# Fitting a nanobody to a YlxR domain-containing protein

A protein surface that mixes polar, charged and greasy groups poses an awkward chemical problem. A binder must cover the nonpolar patches, replace the hydrogen bonds that polar groups lose when water leaves, and accommodate charges of both signs. The target here, a YlxR domain-containing protein from Cyanobacteriota, presented such a surface across its helices and loops.

Target sequence: MKPNYRRCISCGRVALKSEFWRIVRDRDSGELQLDRGMGRSAYICPQASCLQVAQKKNRLGRSLKVKTVSEVLYQTLLQRLVTEP

The binder was a nanobody (VHH) of 122 residues, beginning as: AVQLQASGGGFVQPGGSLRLSCAASGFTVSDYNMNWFRQAPGKEREFVSEIIPDGGSTYYADSVKGRFTISRDNSKNTVYLQMNSLRAEDTATYYCAKLRPPRNPSRNYYYWGQGTQVTVSS

Structure prediction before any mutation:
């Protein structure tokens, strides 16, 4: 695997890590953070289908080893997709 | 230049049907993820449907699944949204959108078309 490449947890697309949203389980607090932080990370294509799959199939929870993922996090990512009407 | 022209909106009674069209120019619709979104007054814009290049797999919001069908006609470079069993809650401006290619720190993920109004009232 090429360095700096990651795989989307929803569709399996492999690309440069800069092409994905990064969700981080903070090493100290266990809270999920968007785009920054230190700890276990999951990568998602910034597109509606991948966000929907991640939410419906709990892909973030499985990848980050957390029981539940806040609905607010998913709504935040959805708003990023639609920020310029 | 990328252009998306949505049409086919209008007034319809509950239980009725409409078909929205999104004619595209400046790119080939089968090469990109194409979406429908909608926005009702006072609400946030929400995902409705998506069709992707990979065999034309389709995705739907739970609120429309089983009633709406996204499709495309590659010969006309056009994406459609067939809306059946319409409800008052489907009243919104509907937007066709093209997913942009991945880019460095852009927050502008979609090219947006002009909206078309769908009004479902008794």

All structures and binding outcomes below were predicted by computation, with no experimental measurements behind them. Target residues are always labelled as such, and all other residues belong to the binder.

In the starting model, the nanobody used its framework as well as its variable loops, the CDRs. Framework residues F37, R45 and W112 lay against target V82, F47 covered target A48 and Q52, and D62 formed a salt bridge with target K56. Each variant was made from the best design so far and compared with it.

## N33D

N33, in CDR1, only grazed target Q47. Its replacement with aspartate was evaluated for its effect on binding, and the prediction was strongly unfavorable.

The variant could not be placed reliably on the target. Aspartate is nearly the same shape as asparagine, so the likely trouble was its negative charge, which may have been costly to shield from water at the edge of the interface.

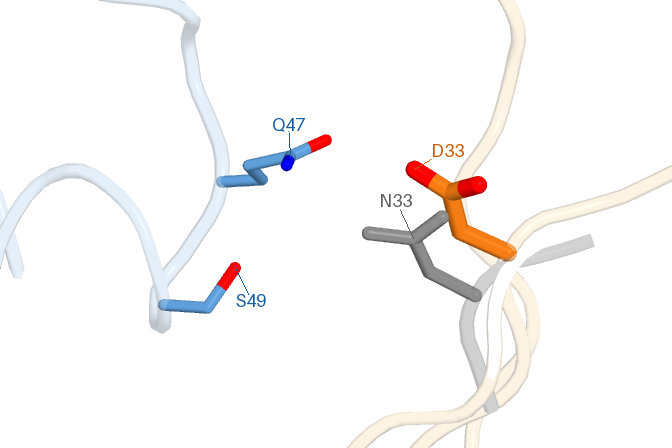
The N33D substitution near target Q47 and S49, with the old side chain in gray, the new one in orange and target residues in blue. Throughout, dashed lines are the polar contacts of just the one model drawn; the description keeps to bonds found in a majority of the models.

## P102F

P102, in CDR3, rested against target E19. Once phenylalanine was introduced there, the predicted interaction persisted essentially unaltered.

F102 lay against target P46 instead. One contact had apparently been traded for another of similar worth, and the proline was kept.

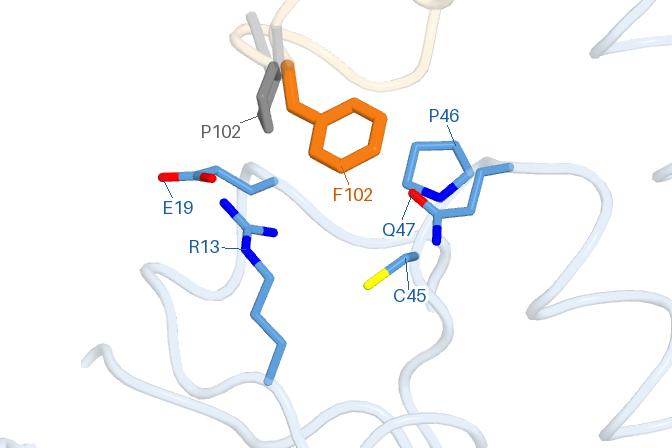
P102F among target R13, E19, C45, P46 and Q47.

## R103D

R103D reversed the charge of a CDR3 residue that had no lasting contact with the target. The substitution was predicted to be roughly binding-neutral.

D103 found no partner either. Elsewhere, R107 no longer sat close to the like charge of target R80, but this brought no evident benefit. Charge at position 103 seemed to matter little, and the starting design stayed in place.

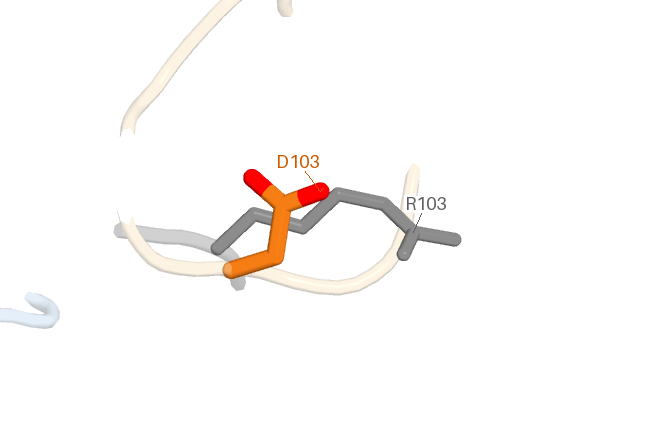
R103D, with no target residue near enough to be drawn.

## E50K

E50, in CDR2, formed a hydrogen bond with target S49, and this variant replaced it with lysine. The model's output was severely impaired binding.

No dependable bound arrangement emerged. Glutamate accepts hydrogen bonds whereas lysine's charged amine donates them, so the substitution probably removed an acceptor that this polar patch needed.

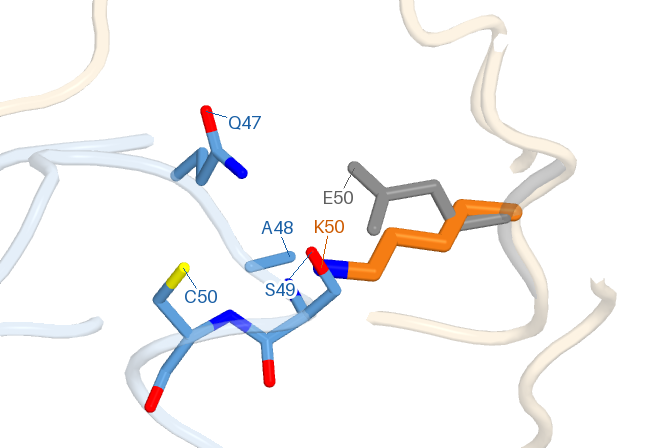
E50K laid onto the earlier design's pose, beside target Q47, A48, S49 and C50.

## Y110I

Y110, in CDR3, made a hydrogen bond to the backbone of target A48 and leaned on target L81. Changing it to isoleucine yielded a binder predicted to grip the target far less firmly than the best design so far.

The model could not settle on a complex. Isoleucine is hydrophobic, but it lacks tyrosine's reach, flat ring and hydroxyl, and probably could not serve both target residues. This variant did not separate those losses.

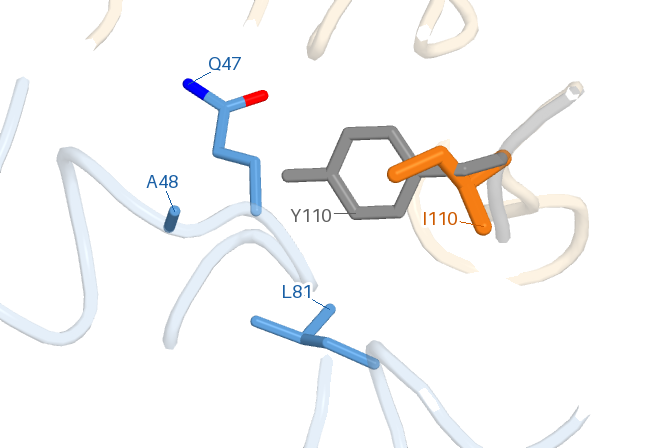
Y110I superimposed on the earlier design's pose, with target Q47, A48 and L81.

## N108R

N108, in CDR3, had no persistent partner on the target and was changed to arginine. The predicted consequence was strengthened binding.

R108 reached P85, the target's last residue. R107 also gained contact with target P85, and N104 formed a hydrogen bond to the backbone of target F20. The long, positive side chain may have suited the target's acidic tail and helped seat the surrounding loop. N108R was carried forward.

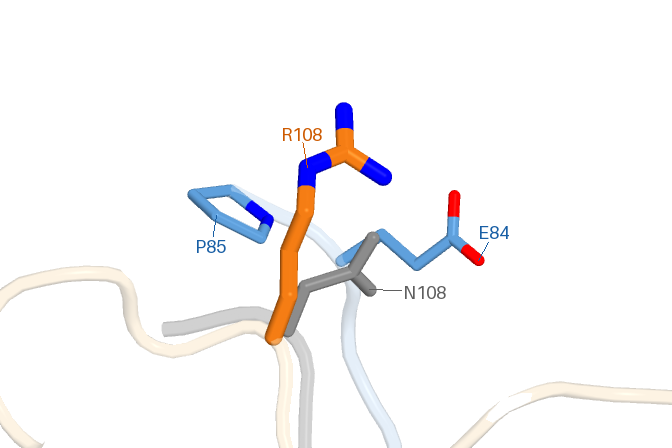
N108R beside target E84 and P85.

## R108V

The new R108, which lay against target P85, was next replaced with valine. When this substitution was evaluated for binding, the computed call was heavily unfavorable.

The binder's position on the target became uncertain. Valine is short, uncharged and branched at its beta carbon, next to the backbone, so it may have both lost arginine's reach and disturbed the loop just before Y109 and Y110.

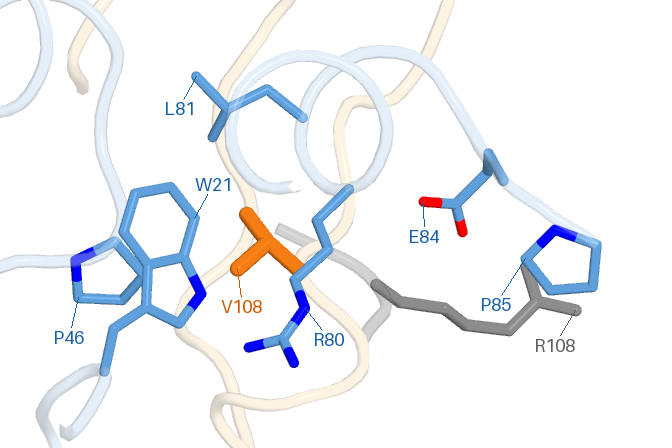
R108V with target W21, P46, R80, L81, E84 and P85.

## N104G

N104G removed the side chain of the CDR3 residue that was hydrogen-bonded to the backbone of target F20. With glycine in place, the modelled interaction remained about as strong as before.

G104 made no consistent contact, which suggested that the hydrogen bond had been worth little. An exposed polar group can often bond to water about as well as to protein. The substitution was not kept.

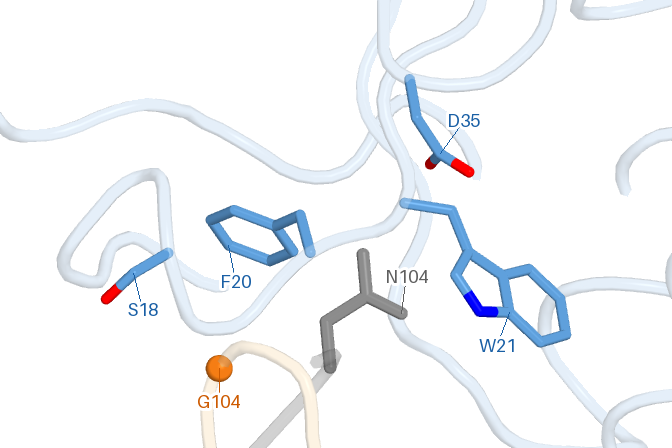
N104G near target S18, F20, W21 and D35.

## N33T

N33, with its glancing contact to target Q47, was this time changed to threonine. N33T was a predicted gain for binding.

T33 had no stable target contact of its own, but E50 gained hydrogen bonds to target Q47 and the backbone of target S49. Meanwhile, N104 lost its bond to target F20, and R107 stopped resting against target R80. A small, neutral neighbor may have helped position E50, where the negative aspartate could have repelled it. N33T joined N108R in the best design so far.

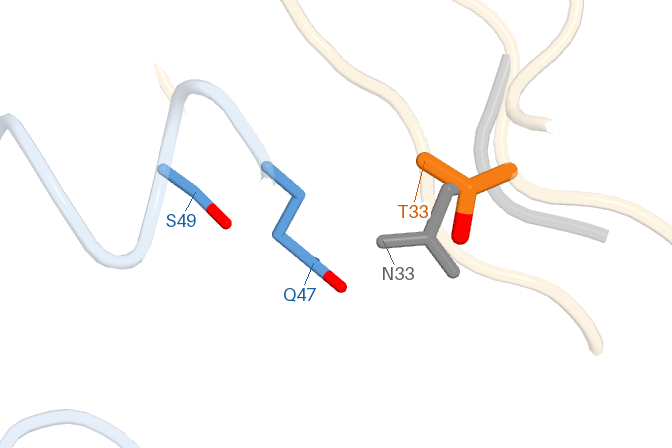
N33T beside target Q47 and S49.

## R108F

R108F put an aromatic ring where arginine met target P85. The model returned impaired binding.

F108 touched more of the target's tail, spanning T83, E84 and P85, and R107 was no longer close to target R80. Both changes might look helpful on inspection. The likely lesson was that broader contact could not replace a flexible positive side chain near acidic target E84.

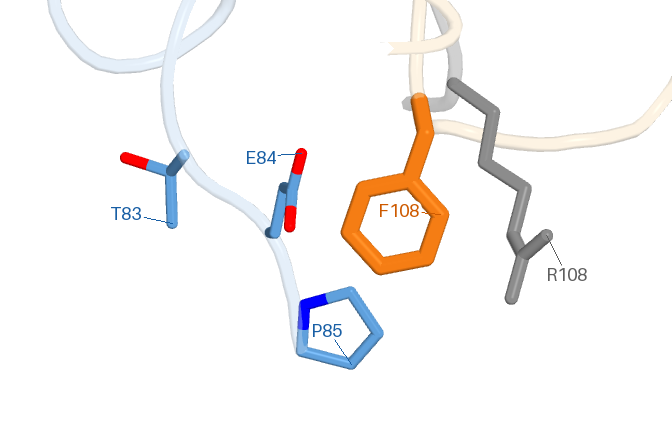
R108F alongside target T83, E84 and P85.

## R107W

R107, in CDR3, sat near target R80, a potentially repulsive pairing. Substituting tryptophan yielded a binder expected to hold the target less firmly than the best design so far.

W107 lay against target P85, and the like-charge pairing was gone. However, acidic target D35 was also in the neighborhood, so arginine may have supplied an attraction that outweighed the repulsion.

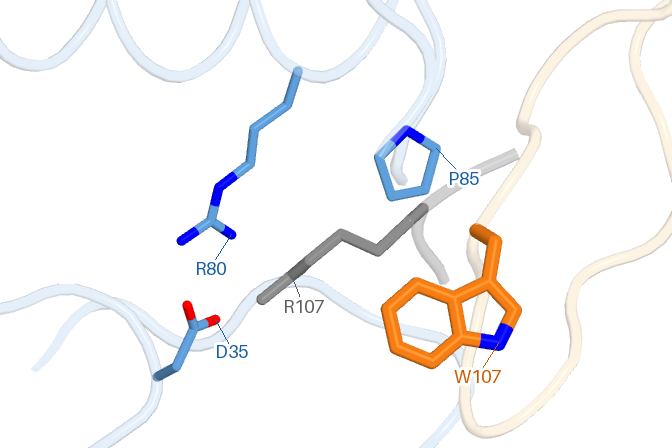
R107W with target D35, R80 and P85.

## R108V in the presence of T33

Valine again replaced R108 at its contact with target P85, now in a binder carrying T33. The computed consequence was greatly weakened binding.

As before, no trustworthy complex was obtained. The improvement in CDR1 evidently could not compensate for a short, branched residue at this point in CDR3.

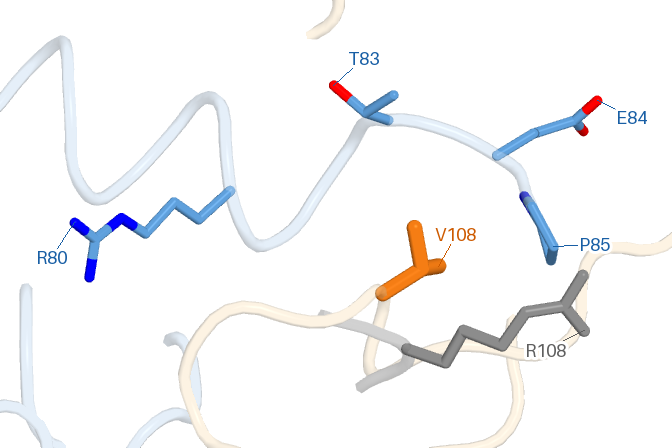
R108V near target R80, T83, E84 and P85.

## R107V

R107V placed a small hydrophobic side chain where arginine had approached target R80. Its effect on binding was evaluated, and the prediction was unfavorable.

V107 only brushed target P85, and Y110 lost its hydrogen bond to the backbone of target A48. Both a large and a small neutral residue had now fallen short, consistent with a useful role for arginine's charge or flexible reach.

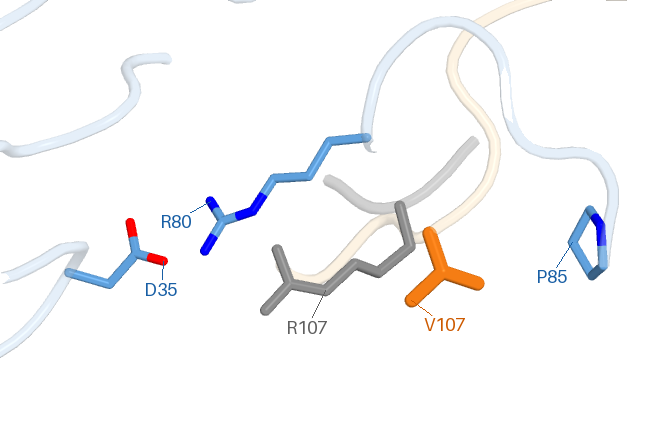
R107V among target D35, R80 and P85.

## R108K

R108K exchanged the arginine against target P85 for another basic residue. Once lysine was introduced, the predicted interaction persisted at about the same strength.

K108 kept the contact with target P85. Read alongside the valine and phenylalanine variants, this suggested that length and positive charge mattered more than arginine's particular guanidinium group. R108 was retained.

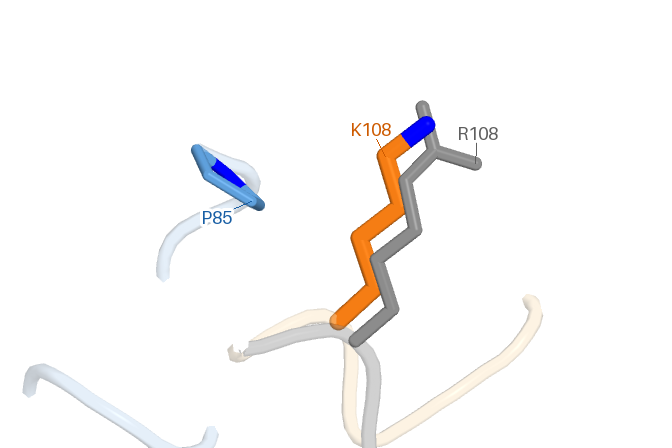
R108K next to target P85.

## L99T

L99, in CDR3, nestled against target Q47 and was changed to threonine. In the model, L99T was a large loss for binding.

The variant had no well-defined placement on the target. Although glutamine ends in a polar amide, its methylene groups offer a surface that leucine can cover. The shorter, beta-branched threonine probably covered it poorly and may also have distorted the base of the loop.

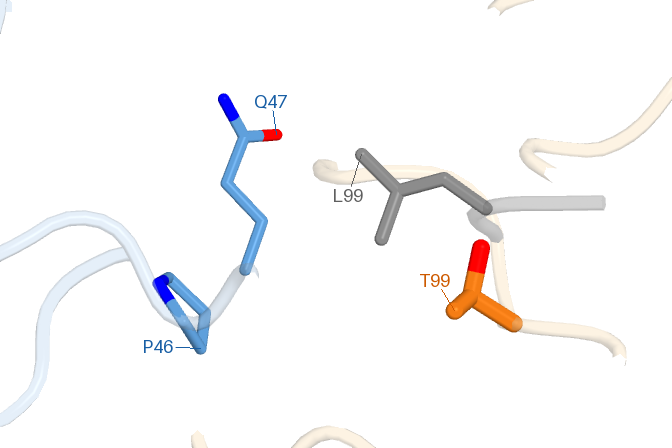
L99T beside target P46 and Q47.

## Y109W

Y109, in CDR3, was hydrogen-bonded to target W21 and fitted among target W21, P46, R80 and L81. For its replacement with tryptophan, the model's output was sharply impaired binding.

No reliable complex was available to inspect. Tryptophan preserves aromatic character but is bulkier and lacks the hydroxyl, so it probably could not reproduce tyrosine's fit and hydrogen-bond geometry.

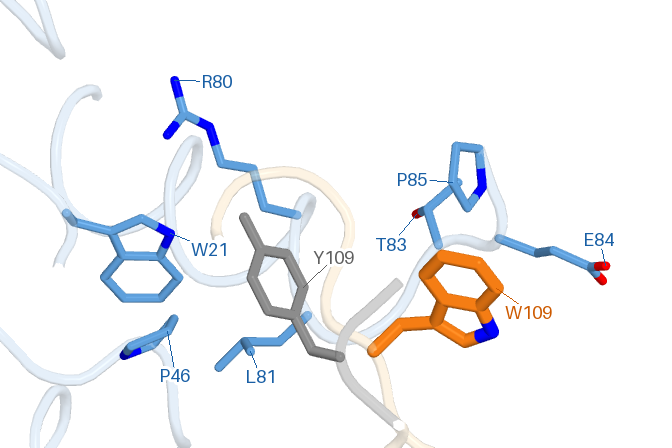
Y109W with target W21, P46, R80, L81 and the target's tail from T83 to P85.

## E50S

By this stage, E50 made hydrogen bonds to target Q47 and to both the side chain and backbone of target S49. Shortening it to serine yielded a binder predicted to grip far less firmly than the best design so far.

The bound arrangement was left unresolved. Serine can form hydrogen bonds, but its short hydroxyl side chain was unlikely to span that network. Together with E50K, this pointed to a need for both glutamate's length and its carboxylate.

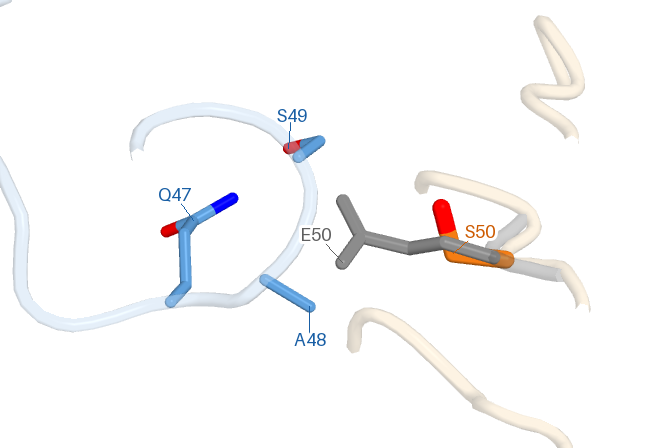
E50S laid onto the earlier design's pose, near target Q47, A48 and S49.

## L99N

L99N replaced the leucine against target Q47 with a polar side chain of similar outline. The predicted consequence was weakened binding.

N99 kept only a faint contact with target Q47, and E50 lost its hydrogen bond to that residue. Leucine may therefore have held the glutamine in position for E50. Asparagine branches at the same carbon as leucine, which might explain why it cost less than threonine.

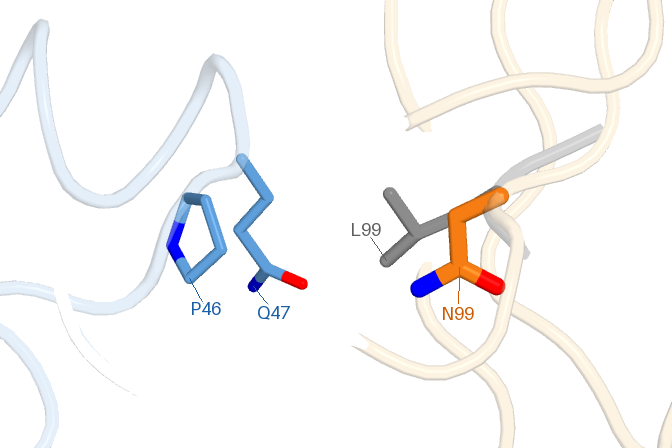
L99N with target P46 and Q47.

## R103P

R103, still without a regular partner on the target, was replaced with proline. The substitution was evaluated for its effect on binding, and the computed call was strongly favorable.

P103 only skimmed target S18 and E19, hardly enough to explain the result. Elsewhere, R108 gained a salt bridge with target E84, while W112 lost contact with that residue. Proline restricts backbone rotation and may have held CDR3 in a shape suited to the site. Since aspartate had changed little here, simply removing the positive charge was an unlikely explanation. R103P was kept.

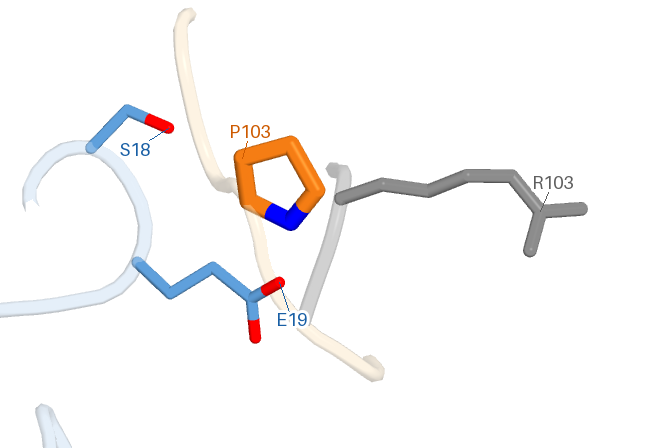
R103P near target S18 and E19.

## The final design and what the target wanted

The best design overall carried N33T, R103P and N108R. It had a confidently modelled interface and was predicted to bind far better than the starting design.

Final sequence: AVQLQASGGGFVQPGGSLRLSCAASGFTVSDYTMNWFRQAPGKEREFVSEIIPDGGSTYYADSVKGRFTISRDNSKNTVYLQMNSLRAEDTATYYCAKLRPPPNPSRRYYYWGQGTQVTVSS

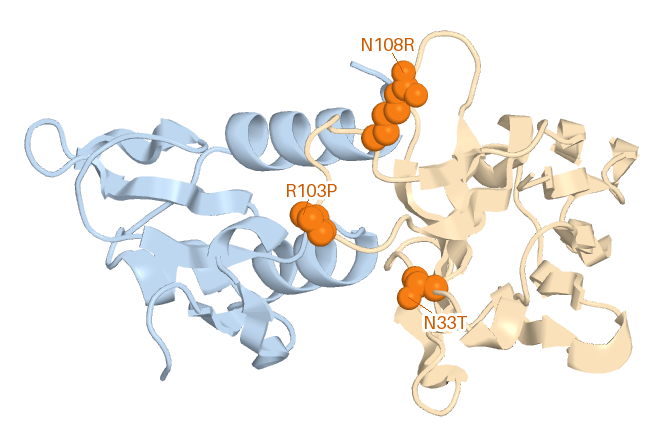
The whole final complex, with the target in pale blue, the binder in pale orange and the side chains that differ from the start as orange spheres.

The predictions favored a closely fitted core around target residues P46 to S49, W21 and L81. That meant glutamate at binder position 50 to accept hydrogen bonds, leucine at 99 to cover target Q47, and tyrosines at 109 and 110 to combine ring contact with hydrogen bonding. Framework contacts with target Q52, K56, Q79 and V82 were present in both the starting and final designs, although no substitution tested their worth.

Around that core, the predictions favored a long, positive side chain at 108, either arginine or lysine, facing target E84 and P85. They also favored arginine at 107, which formed a salt bridge with target D35 in the final model despite remaining near target R80. Threonine at 33 and proline at 103 appeared to help mostly indirectly, while positions 102 and 104 tolerated the substitutions tried.

The changes to avoid, by the same predictions, were aspartate at 33, a shortened or charge-reversed residue at 50, small polar residues at 99, hydrophobic replacements at 107 or 108, tryptophan at 109 and isoleucine at 110.